# An antibody Fv against a Poribacteria Smr domain

A tryptophan on a loop is the landmark of this site on an Smr domain-containing protein from a Poribacteria bacterium. The site also takes in a strand carrying two tyrosines and a helix entered through a short polar loop. All structures and binding outcomes described here were computed, and none was measured.

Target: MVKLDLHGVKHDKIHDTVEDFILCHDPPLEIITGNSGKMKQLVIEKLSEYDFQYRYKDWMNLGSLIIYETDDCQRSEG

Starting Fv: VH: QVQLQQSGTELVMPGASVKMSCKASGYIFTQYALHWVKQRPGQGLEWIGSIDNVFGKISHNEKFKGKATLTVDESSSTAYMQLSSLTSEDSAVYFCSRFDILLLYSDYWGQGTSVTVSS VL: DIVLTQSPAILSVSPGERVSFSCRASQNVNDNLHWYQQRTNESPRLIIKYIDTLLSGIPSRFSGSGSGTDFTLSINSVESEDIADYYCQQINSLPLTFGGGTKLELK

Co-folded model of the target and the binder:
Amino acid sequence: MVKLDLHGVKHDKIHDTVEDFILCHDPPLEIITGNSGKMKQLVIEKLSEYDFQYRYKDWMNLGSLIIYETDDCQRSEG
Amino acid sequence: QVQLQQSGTELVMPGASVKMSCKASGYIFTQYALHWVKQRPGQGLEWIGSIDNVFGKISHNEKFKGKATLTVDESSSTAYMQLSSLTSEDSAVYFCSRFDILLLYSDYWGQGTSVTVSS
Amino acid sequence: DIVLTQSPAILSVSPGERVSFSCRASQNVNDNLHWYQQRTNESPRLIIKYIDTLLSGIPSRFSGSGSGTDFTLSINSVESEDIADYYCQQINSLPLTFGGGTKLELK
């Protein structure tokens, strides 16, 4: 799984950095945001422009988002 | 409009169990977690635990493991919390709240379920 | 467990006064701190998320500030509808924890 580590990346560079990453690689992908709520919001803003599914790794690691290909069974349950 | 409708007041004896419900409507139930929060009379708030499909089911405050059992019925969009072996310390109002699993905050709260343990 | 200490326990003010509520964390919680309002016999209501971001419908007289371990909620001109208990919450680490609360009351 290809990973992008955003530690040390300035907030005003996050949208471009995330976009370059998701355009150059195929899911599944990991984006390491760290524990900042602002960082998470910036990443989610960019991801919302694309048709991916994404979730945090787990409760013990809210510092990482895992990105998946869109899957009707996972995303559109109901 | 998002709503969390909680079950009614419970008057129970020490040593008994009680099961309360939180029915969700107005949003896609499986896309959010539900938190349970305890508030004793005249006191602050205490996180009991969370239940959802996104984080892989249940996270408990260790203090409430063995006391509180969290379940969900996805078909009815209803979450449940069962409290066992009740004592006077369990007398409280219990809230459910909707937790945004991506942005990590509770934006909607149920009206609360009051539990009174006495004999 | 991360302990959130709120002070003072009670704030007594007149309408129109500026007030500040303190929340101090026992450990660094980064920006993972929320503020709730709870009026008597009501459910808690999220008013500020992530230190300083007001929820929709919350009046602009409310503001938040701080970082790391020291956080402040402020109301720049108290109105009667602001009479409530105020709680901070951290979501940095499990278990999620709340402060003990500060009661705002009118003189």

Numbering runs sequentially along each chain, without an antibody numbering scheme. Binder residues are marked VH or VL, and unmarked residues belong to the target.

In the starting model, VH Phe55, VH Ser59, VH Phe99 and VL Leu94 gathered around Trp59. CDR-H3 spanned the strand at Tyr54 and Tyr56 and the helix at Lys40, Gln41 and Ile44, while CDR-L1 met the stretch from Asn35 to Lys38. Each variant was compared with its parent, the best design up to that point.

## CDR-H3 between helix and strand

VH L103R replaced a leucine that lay against Gln41 and Ile44. The variant came out ahead in the prediction and became the parent. The arginine kept Gln41 but left Ile44, while VH Phe55 lost Leu62 and VH Leu104 lost Lys40. A long polar side chain may suit the neighbourhood of a glutamine, but the contacts do not explain the gain.

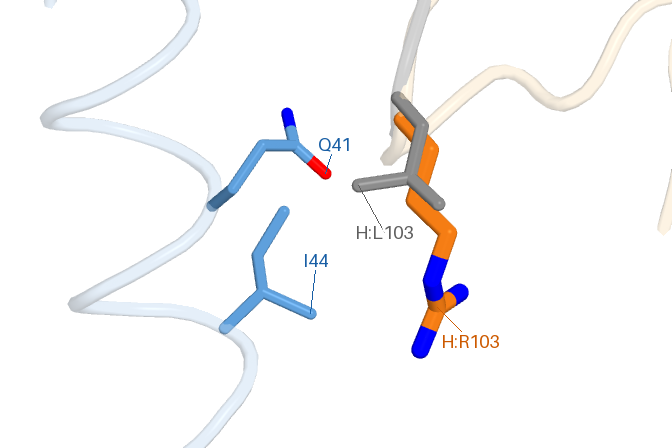
VH L103R near Gln41 and Ile44, with the old side chain in gray, the new one in orange and target residues in blue. In every panel, a dashed line is a polar contact in that particular model; the text goes by what most predictions agree on, which may be fewer bonds.

VH I101A shortened a CDR-H3 side chain that only grazed Tyr56. The prediction was essentially unchanged, and the parent stayed. Alanine grazed Tyr56 too, suggesting that the extra bulk had contributed little.

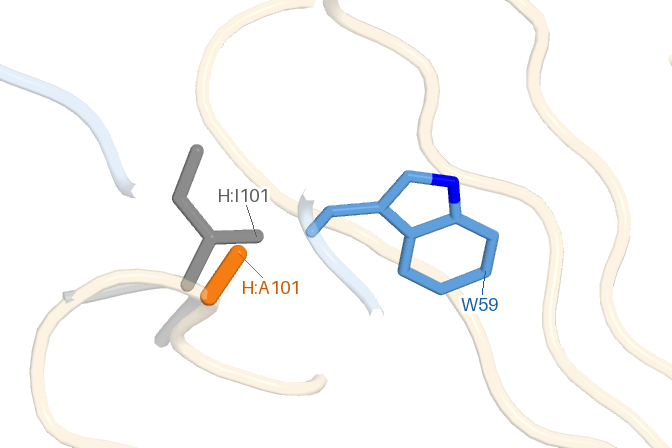
VH I101A, shown with Trp59 of the target.

VH L102I moved the branch point of a residue that rested on Tyr54 and hydrogen-bonded to Tyr56 through its own backbone. It finished level with the parent and was not kept. Isoleucine preserved both interactions and added contact with Ile44, Arg55 and Tyr56, and VH Leu104 regained Lys40. The wider footprint brought no predicted benefit.

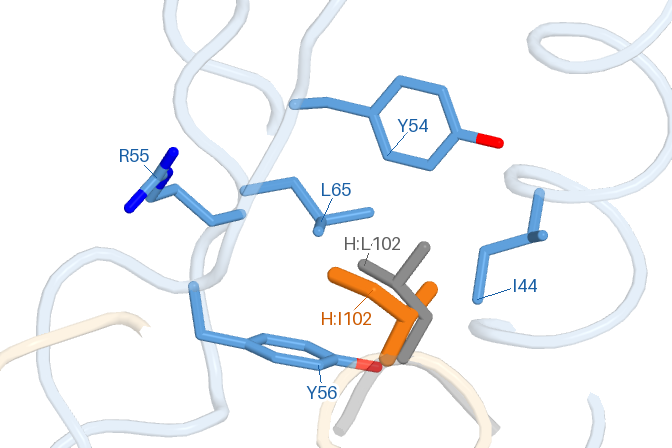
VH L102I beside Ile44, Tyr54, Arg55, Tyr56 and Leu65.

## CDR-L1 at the start of the helix

VL D31Y replaced an aspartate that nestled against Ser36, Gly37 and Lys38, hydrogen-bonding to the serine and to the backbone of the other two. The variant was expected to be a far weaker binder and was dropped. It could not be placed reliably on the target. Backbone NH groups at the start of a helix welcome a compact, negatively charged acceptor, a role tyrosine probably could not fill.

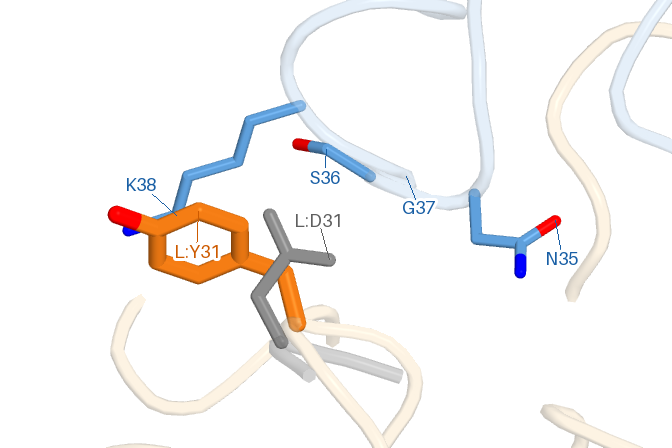
VL D31Y laid onto the parent's pose, with Asn35, Ser36, Gly37 and Lys38.

VH L102I + VL N32L changed the leucine on Tyr54 together with a CDR-L1 asparagine that hydrogen-bonded to the backbone of Asn35 and Gly37. The pair came out behind in the prediction and was set aside. VL Leu32 touched Asn35 without those bonds, and VL Asp31 lost its Ser36 bond and its side-on contact with Lys38. VH Ile102 again spread along the strand, and fresh contacts elsewhere with Ile44, Lys40 and Asn35 did not compensate. Since VH L102I alone had been neutral, the loss of the asparagine's amide was the likelier cause.

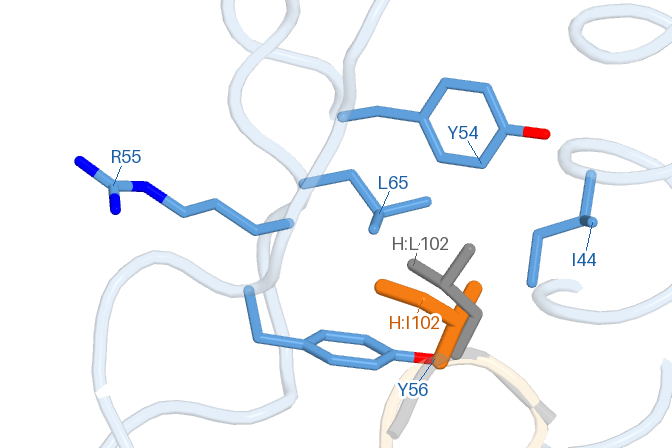
The VH L102I substitution of this pair, with Ile44, Tyr54, Arg55, Tyr56 and Leu65.

## The tryptophan loop and the helix face

VH K57E reversed the charge of a CDR-H2 residue lying against Trp59. The prediction hardly moved, so the lysine stayed. Glutamate also lay against the tryptophan, and VH Asp52 gained a hydrogen bond to it. The contact probably used the aliphatic stem that both side chains share, leaving charge unimportant.

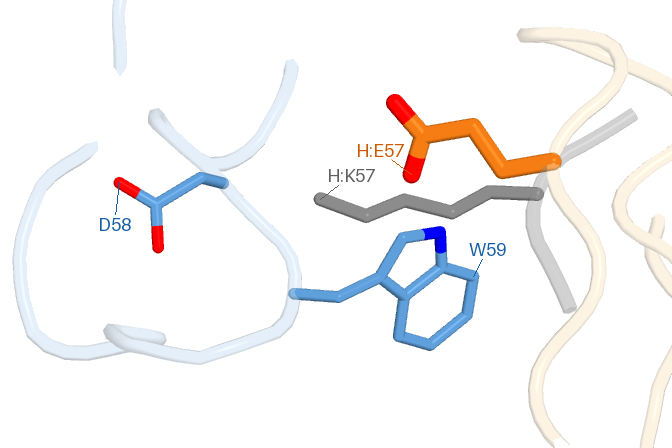
VH K57E next to Asp58 and Trp59.

VH R103Y + VL Y50S altered the arginine on Gln41 and a CDR-L2 tyrosine that covered Gly37, Lys38 and Gln41. This variant fell far behind in the prediction and was discarded. No dependable pose emerged. Serine would leave much of that helix surface uncovered, although the comparison could not separate the two substitutions.

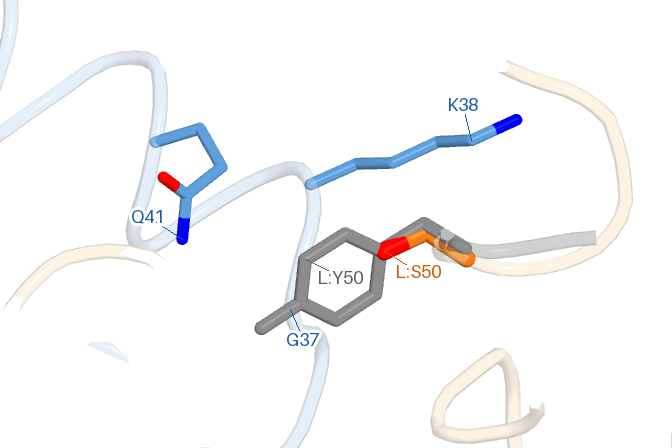
VL Y50S laid onto the parent's pose, with Gly37, Lys38 and Gln41.

VL D31A cut back the aspartate bonded to Ser36 and the Gly37 and Lys38 backbone. A much weaker binder was predicted, and the parent was retained. The model again failed to settle on a binding mode. Alanine is too small to crowd the site, so the missing carboxylate offered a common explanation for both the alanine and tyrosine results.

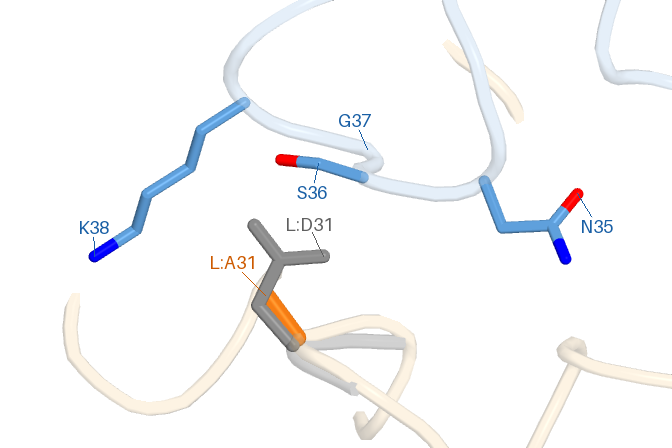
VL D31A laid onto the parent's pose, with Asn35, Ser36, Gly37 and Lys38.

VH L104Y enlarged a CDR-H3 leucine seated against Tyr56 and Leu62. The variant was expected to bind more weakly and was not adopted. The new tyrosine held Leu62 but lost Tyr56, perhaps because a long, flat ring fitted this hydrophobic patch less well than a compact branched chain.

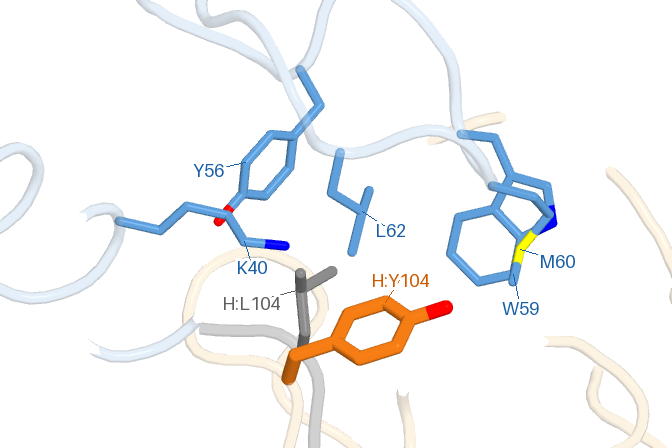
VH L104Y among Lys40, Tyr56, Trp59, Met60 and Leu62.

VH K57R + VH I101P changed the lysine on Trp59 and the isoleucine at the fringe of Tyr56. The result was a predicted tie, leaving the parent in place. Arginine only brushed Trp59, and proline remained marginal to Tyr56. Both positions again appeared tolerant.

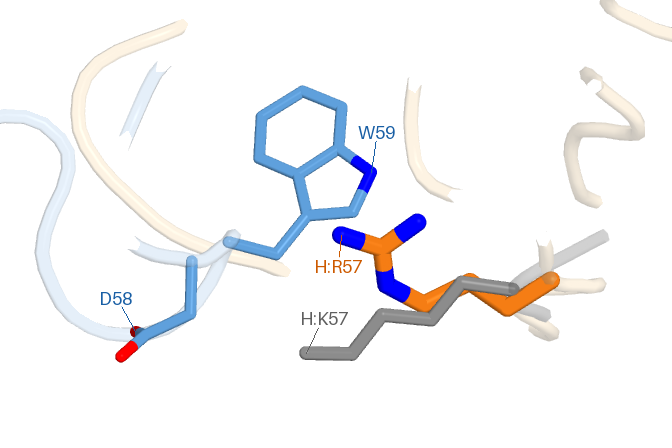
The VH K57R substitution of this pair, with Asp58 and Trp59.

## The flanking loops and CDR-H3

VH F99W + VL N30I replaced a CDR-H3 phenylalanine resting on Trp59 and a CDR-L1 asparagine that scarcely reached Asn35. Expected to be a stronger binder, this variant became the parent. VH Trp99 made no consistent target contact, whereas VL Ile30 settled against Asn35 and Ser36. Better coverage of that loop was a plausible reason, but the tryptophan could have acted by shaping CDR-H3, and neither substitution was tried alone.

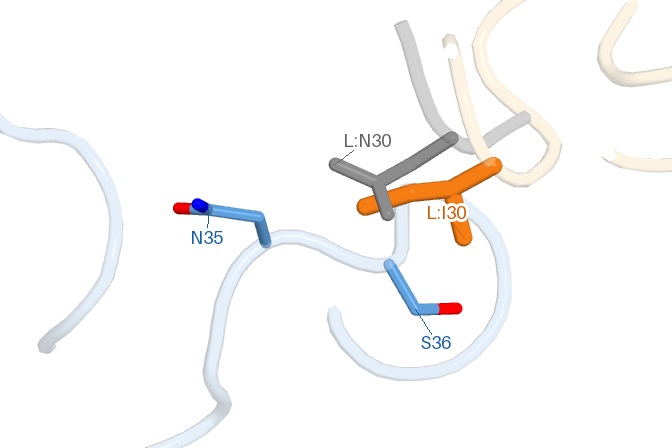
The VL N30I substitution of this pair, with Asn35 and Ser36.

VH L102K + VH R103K put lysines in place of the leucine, which now lay on both Tyr54 and Tyr56, and the arginine on Gln41. The prediction put the variant far behind, and it was dropped. VH Lys102 kept Tyr54 and the backbone bond but no longer lay against Tyr56, and VH Lys103 had no lasting contact. Despite a new bond from VL Asn92 to Asn35, CDR-L1 also loosened: VL Asp31 lost its Ser36 bond and VL Asn32 its Gly37 bond. Positive charge alone evidently did not reproduce the parent's fit, though neither lysine could be singled out.

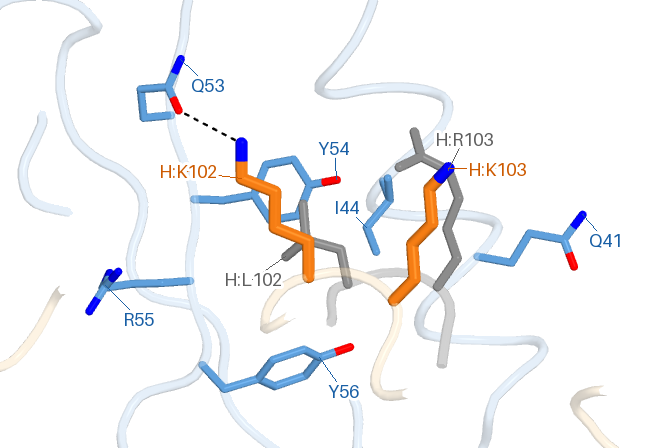
VH L102K + VH R103K with Gln41, Ile44, Gln53, Tyr54, Arg55 and Tyr56.

VH S59G + VL D31Q changed a CDR-H2 serine, by now only skimming Trp59, and the aspartate bonded at the start of the helix. Predicted binding was far weaker, so the parent stood. The complex had no trustworthy pose. Glutamine can hydrogen-bond but is longer and uncharged, and the result fitted the earlier losses at VL Asp31, although the glycine may have contributed.

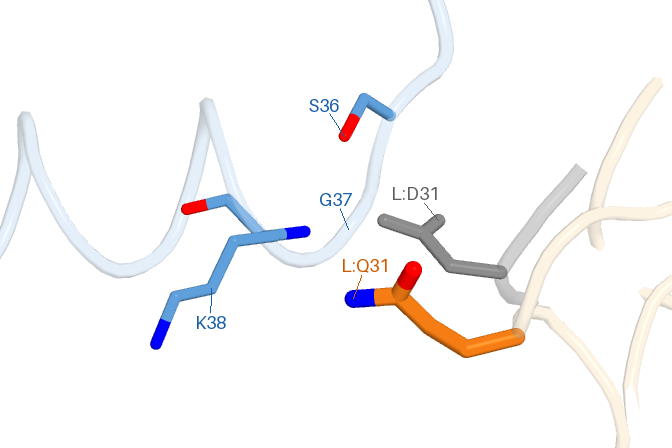
The VL D31Q substitution of this pair, with Ser36, Gly37 and Lys38.

## The helix and the tyrosine strand

VH R103Y, this time alone, replaced the arginine on Gln41. It came out behind in the prediction and was not kept. Tyrosine reached both Gln41 and Ile44, and VL Asn92 gained a bond to Asn35, but VL Asn32 lost its bond to Gly37. As with the original leucine, touching Ile44 did not appear to make up for the absence of arginine. The loss was milder than with VH R103Y + VL Y50S, suggesting that VL Tyr50 mattered too, though the parents differed.

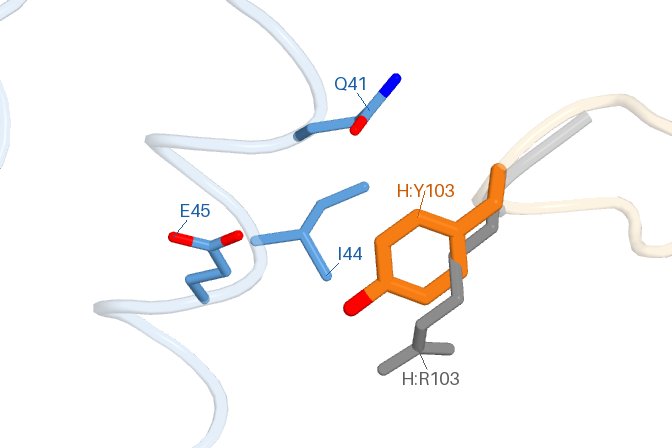
VH R103Y beside Gln41, Ile44 and Glu45.

VH I101V trimmed the isoleucine at the edge of Tyr56. The prediction showed no real difference, and the parent remained. Valine was equally peripheral, and added contact between VL Asp31 and Gly37 brought no evident benefit.

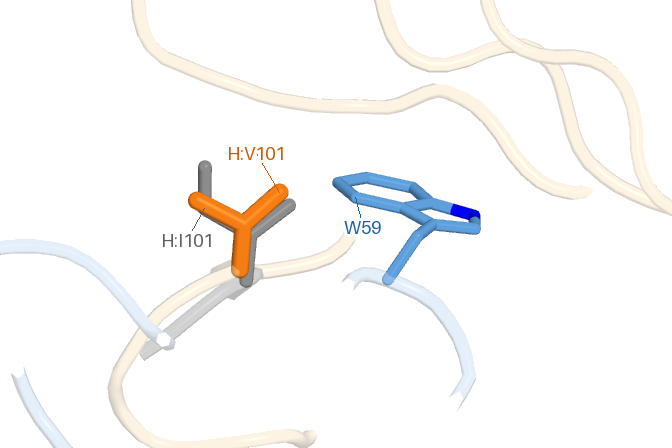
VH I101V, shown with Trp59 of the target.

VH L104Y + VL D52R changed the leucine on Tyr56 and Leu62 and a CDR-L2 aspartate that formed a salt bridge with Lys38. The variant was expected to be a much weaker binder and was discarded. Its placement on the target was uncertain. VH L104Y had cost less by itself in the earlier parent, so setting a positive charge opposite Lys38 probably added to the damage.

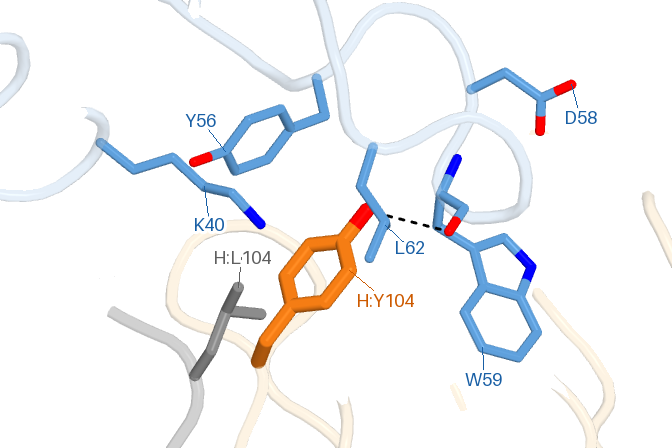
The VH L104Y substitution of this pair, with Lys40, Tyr56, Asp58, Trp59 and Leu62.

VH F55Y added a hydroxyl to a CDR-H2 ring that, in this parent, made only glancing contact with the target's Arg55. The variant came out ahead in the prediction and was kept. The tyrosine lay against Arg55 and hydrogen-bonded to the backbone of Tyr56. Its hydroxyl probably found a free partner on the strand and steadied the ring.

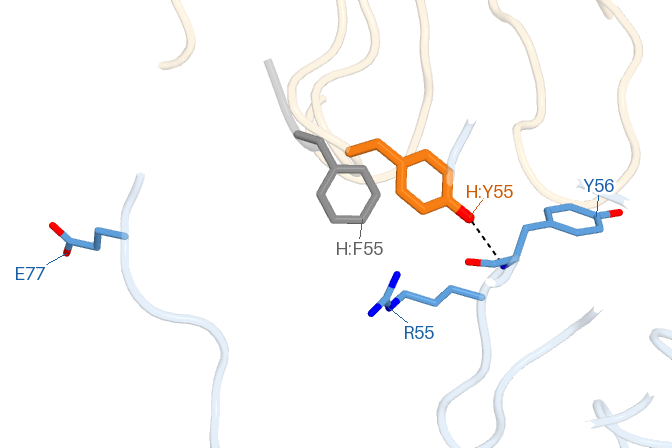
VH F55Y near Arg55, Tyr56 and Glu77 of the target.

## What the predictions favor at this site

The best design carried VH F55Y + VH F99W + VH L103R + VL N30I. It was expected to be a far stronger binder than the starting Fv, and its interface was modelled with confidence.

Final Fv: VH: QVQLQQSGTELVMPGASVKMSCKASGYIFTQYALHWVKQRPGQGLEWIGSIDNVYGKISHNEKFKGKATLTVDESSSTAYMQLSSLTSEDSAVYFCSRWDILRLYSDYWGQGTSVTVSS VL: DIVLTQSPAILSVSPGERVSFSCRASQNVIDNLHWYQQRTNESPRLIIKYIDTLLSGIPSRFSGSGSGTDFTLSINSVESEDIADYYCQQINSLPLTFGGGTKLELK

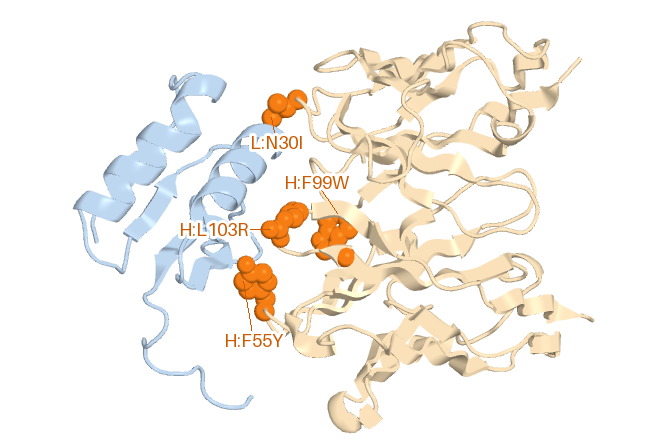
The final complex, with the target in pale blue, the binder in pale orange and side chains that differ from the start as orange spheres.

The predictions favored, above all, short polar side chains where the loop enters the helix: VL Asp31 bonded to Ser36 and the Gly37 and Lys38 backbone, and VL Asn32 bonded to the Asn35 and Gly37 backbone. Along the helix they favored an acid at VL 52 opposite Lys38, a tyrosine at VL 50 and an arginine at VH 103 against Gln41, though the two CDR-L2 positions were changed only in pairs. VL Ile30 and VH Trp99 were likewise supported only together.

On the strand, the preferred arrangement was leucine or isoleucine at VH 102 with its backbone bonded to Tyr56, leucine at VH 104 against Tyr56 and Leu62, and tyrosine at VH 55 reaching the strand backbone. Trp59, for all its prominence, ended with VH Lys57 as its only steady partner, and that position and VH 101 tolerated every substitution tried.

The predictions argued against replacing VL Asp31, making VL 32 hydrophobic, facing Lys38 with a positive charge, placing tyrosine at VH 103 or VH 104, and putting lysines at both VH 102 and VH 103. Extra contact with Ile44 earned no predicted advantage, whereas the hydrogen bonds to the target's backbone appeared well worth preserving.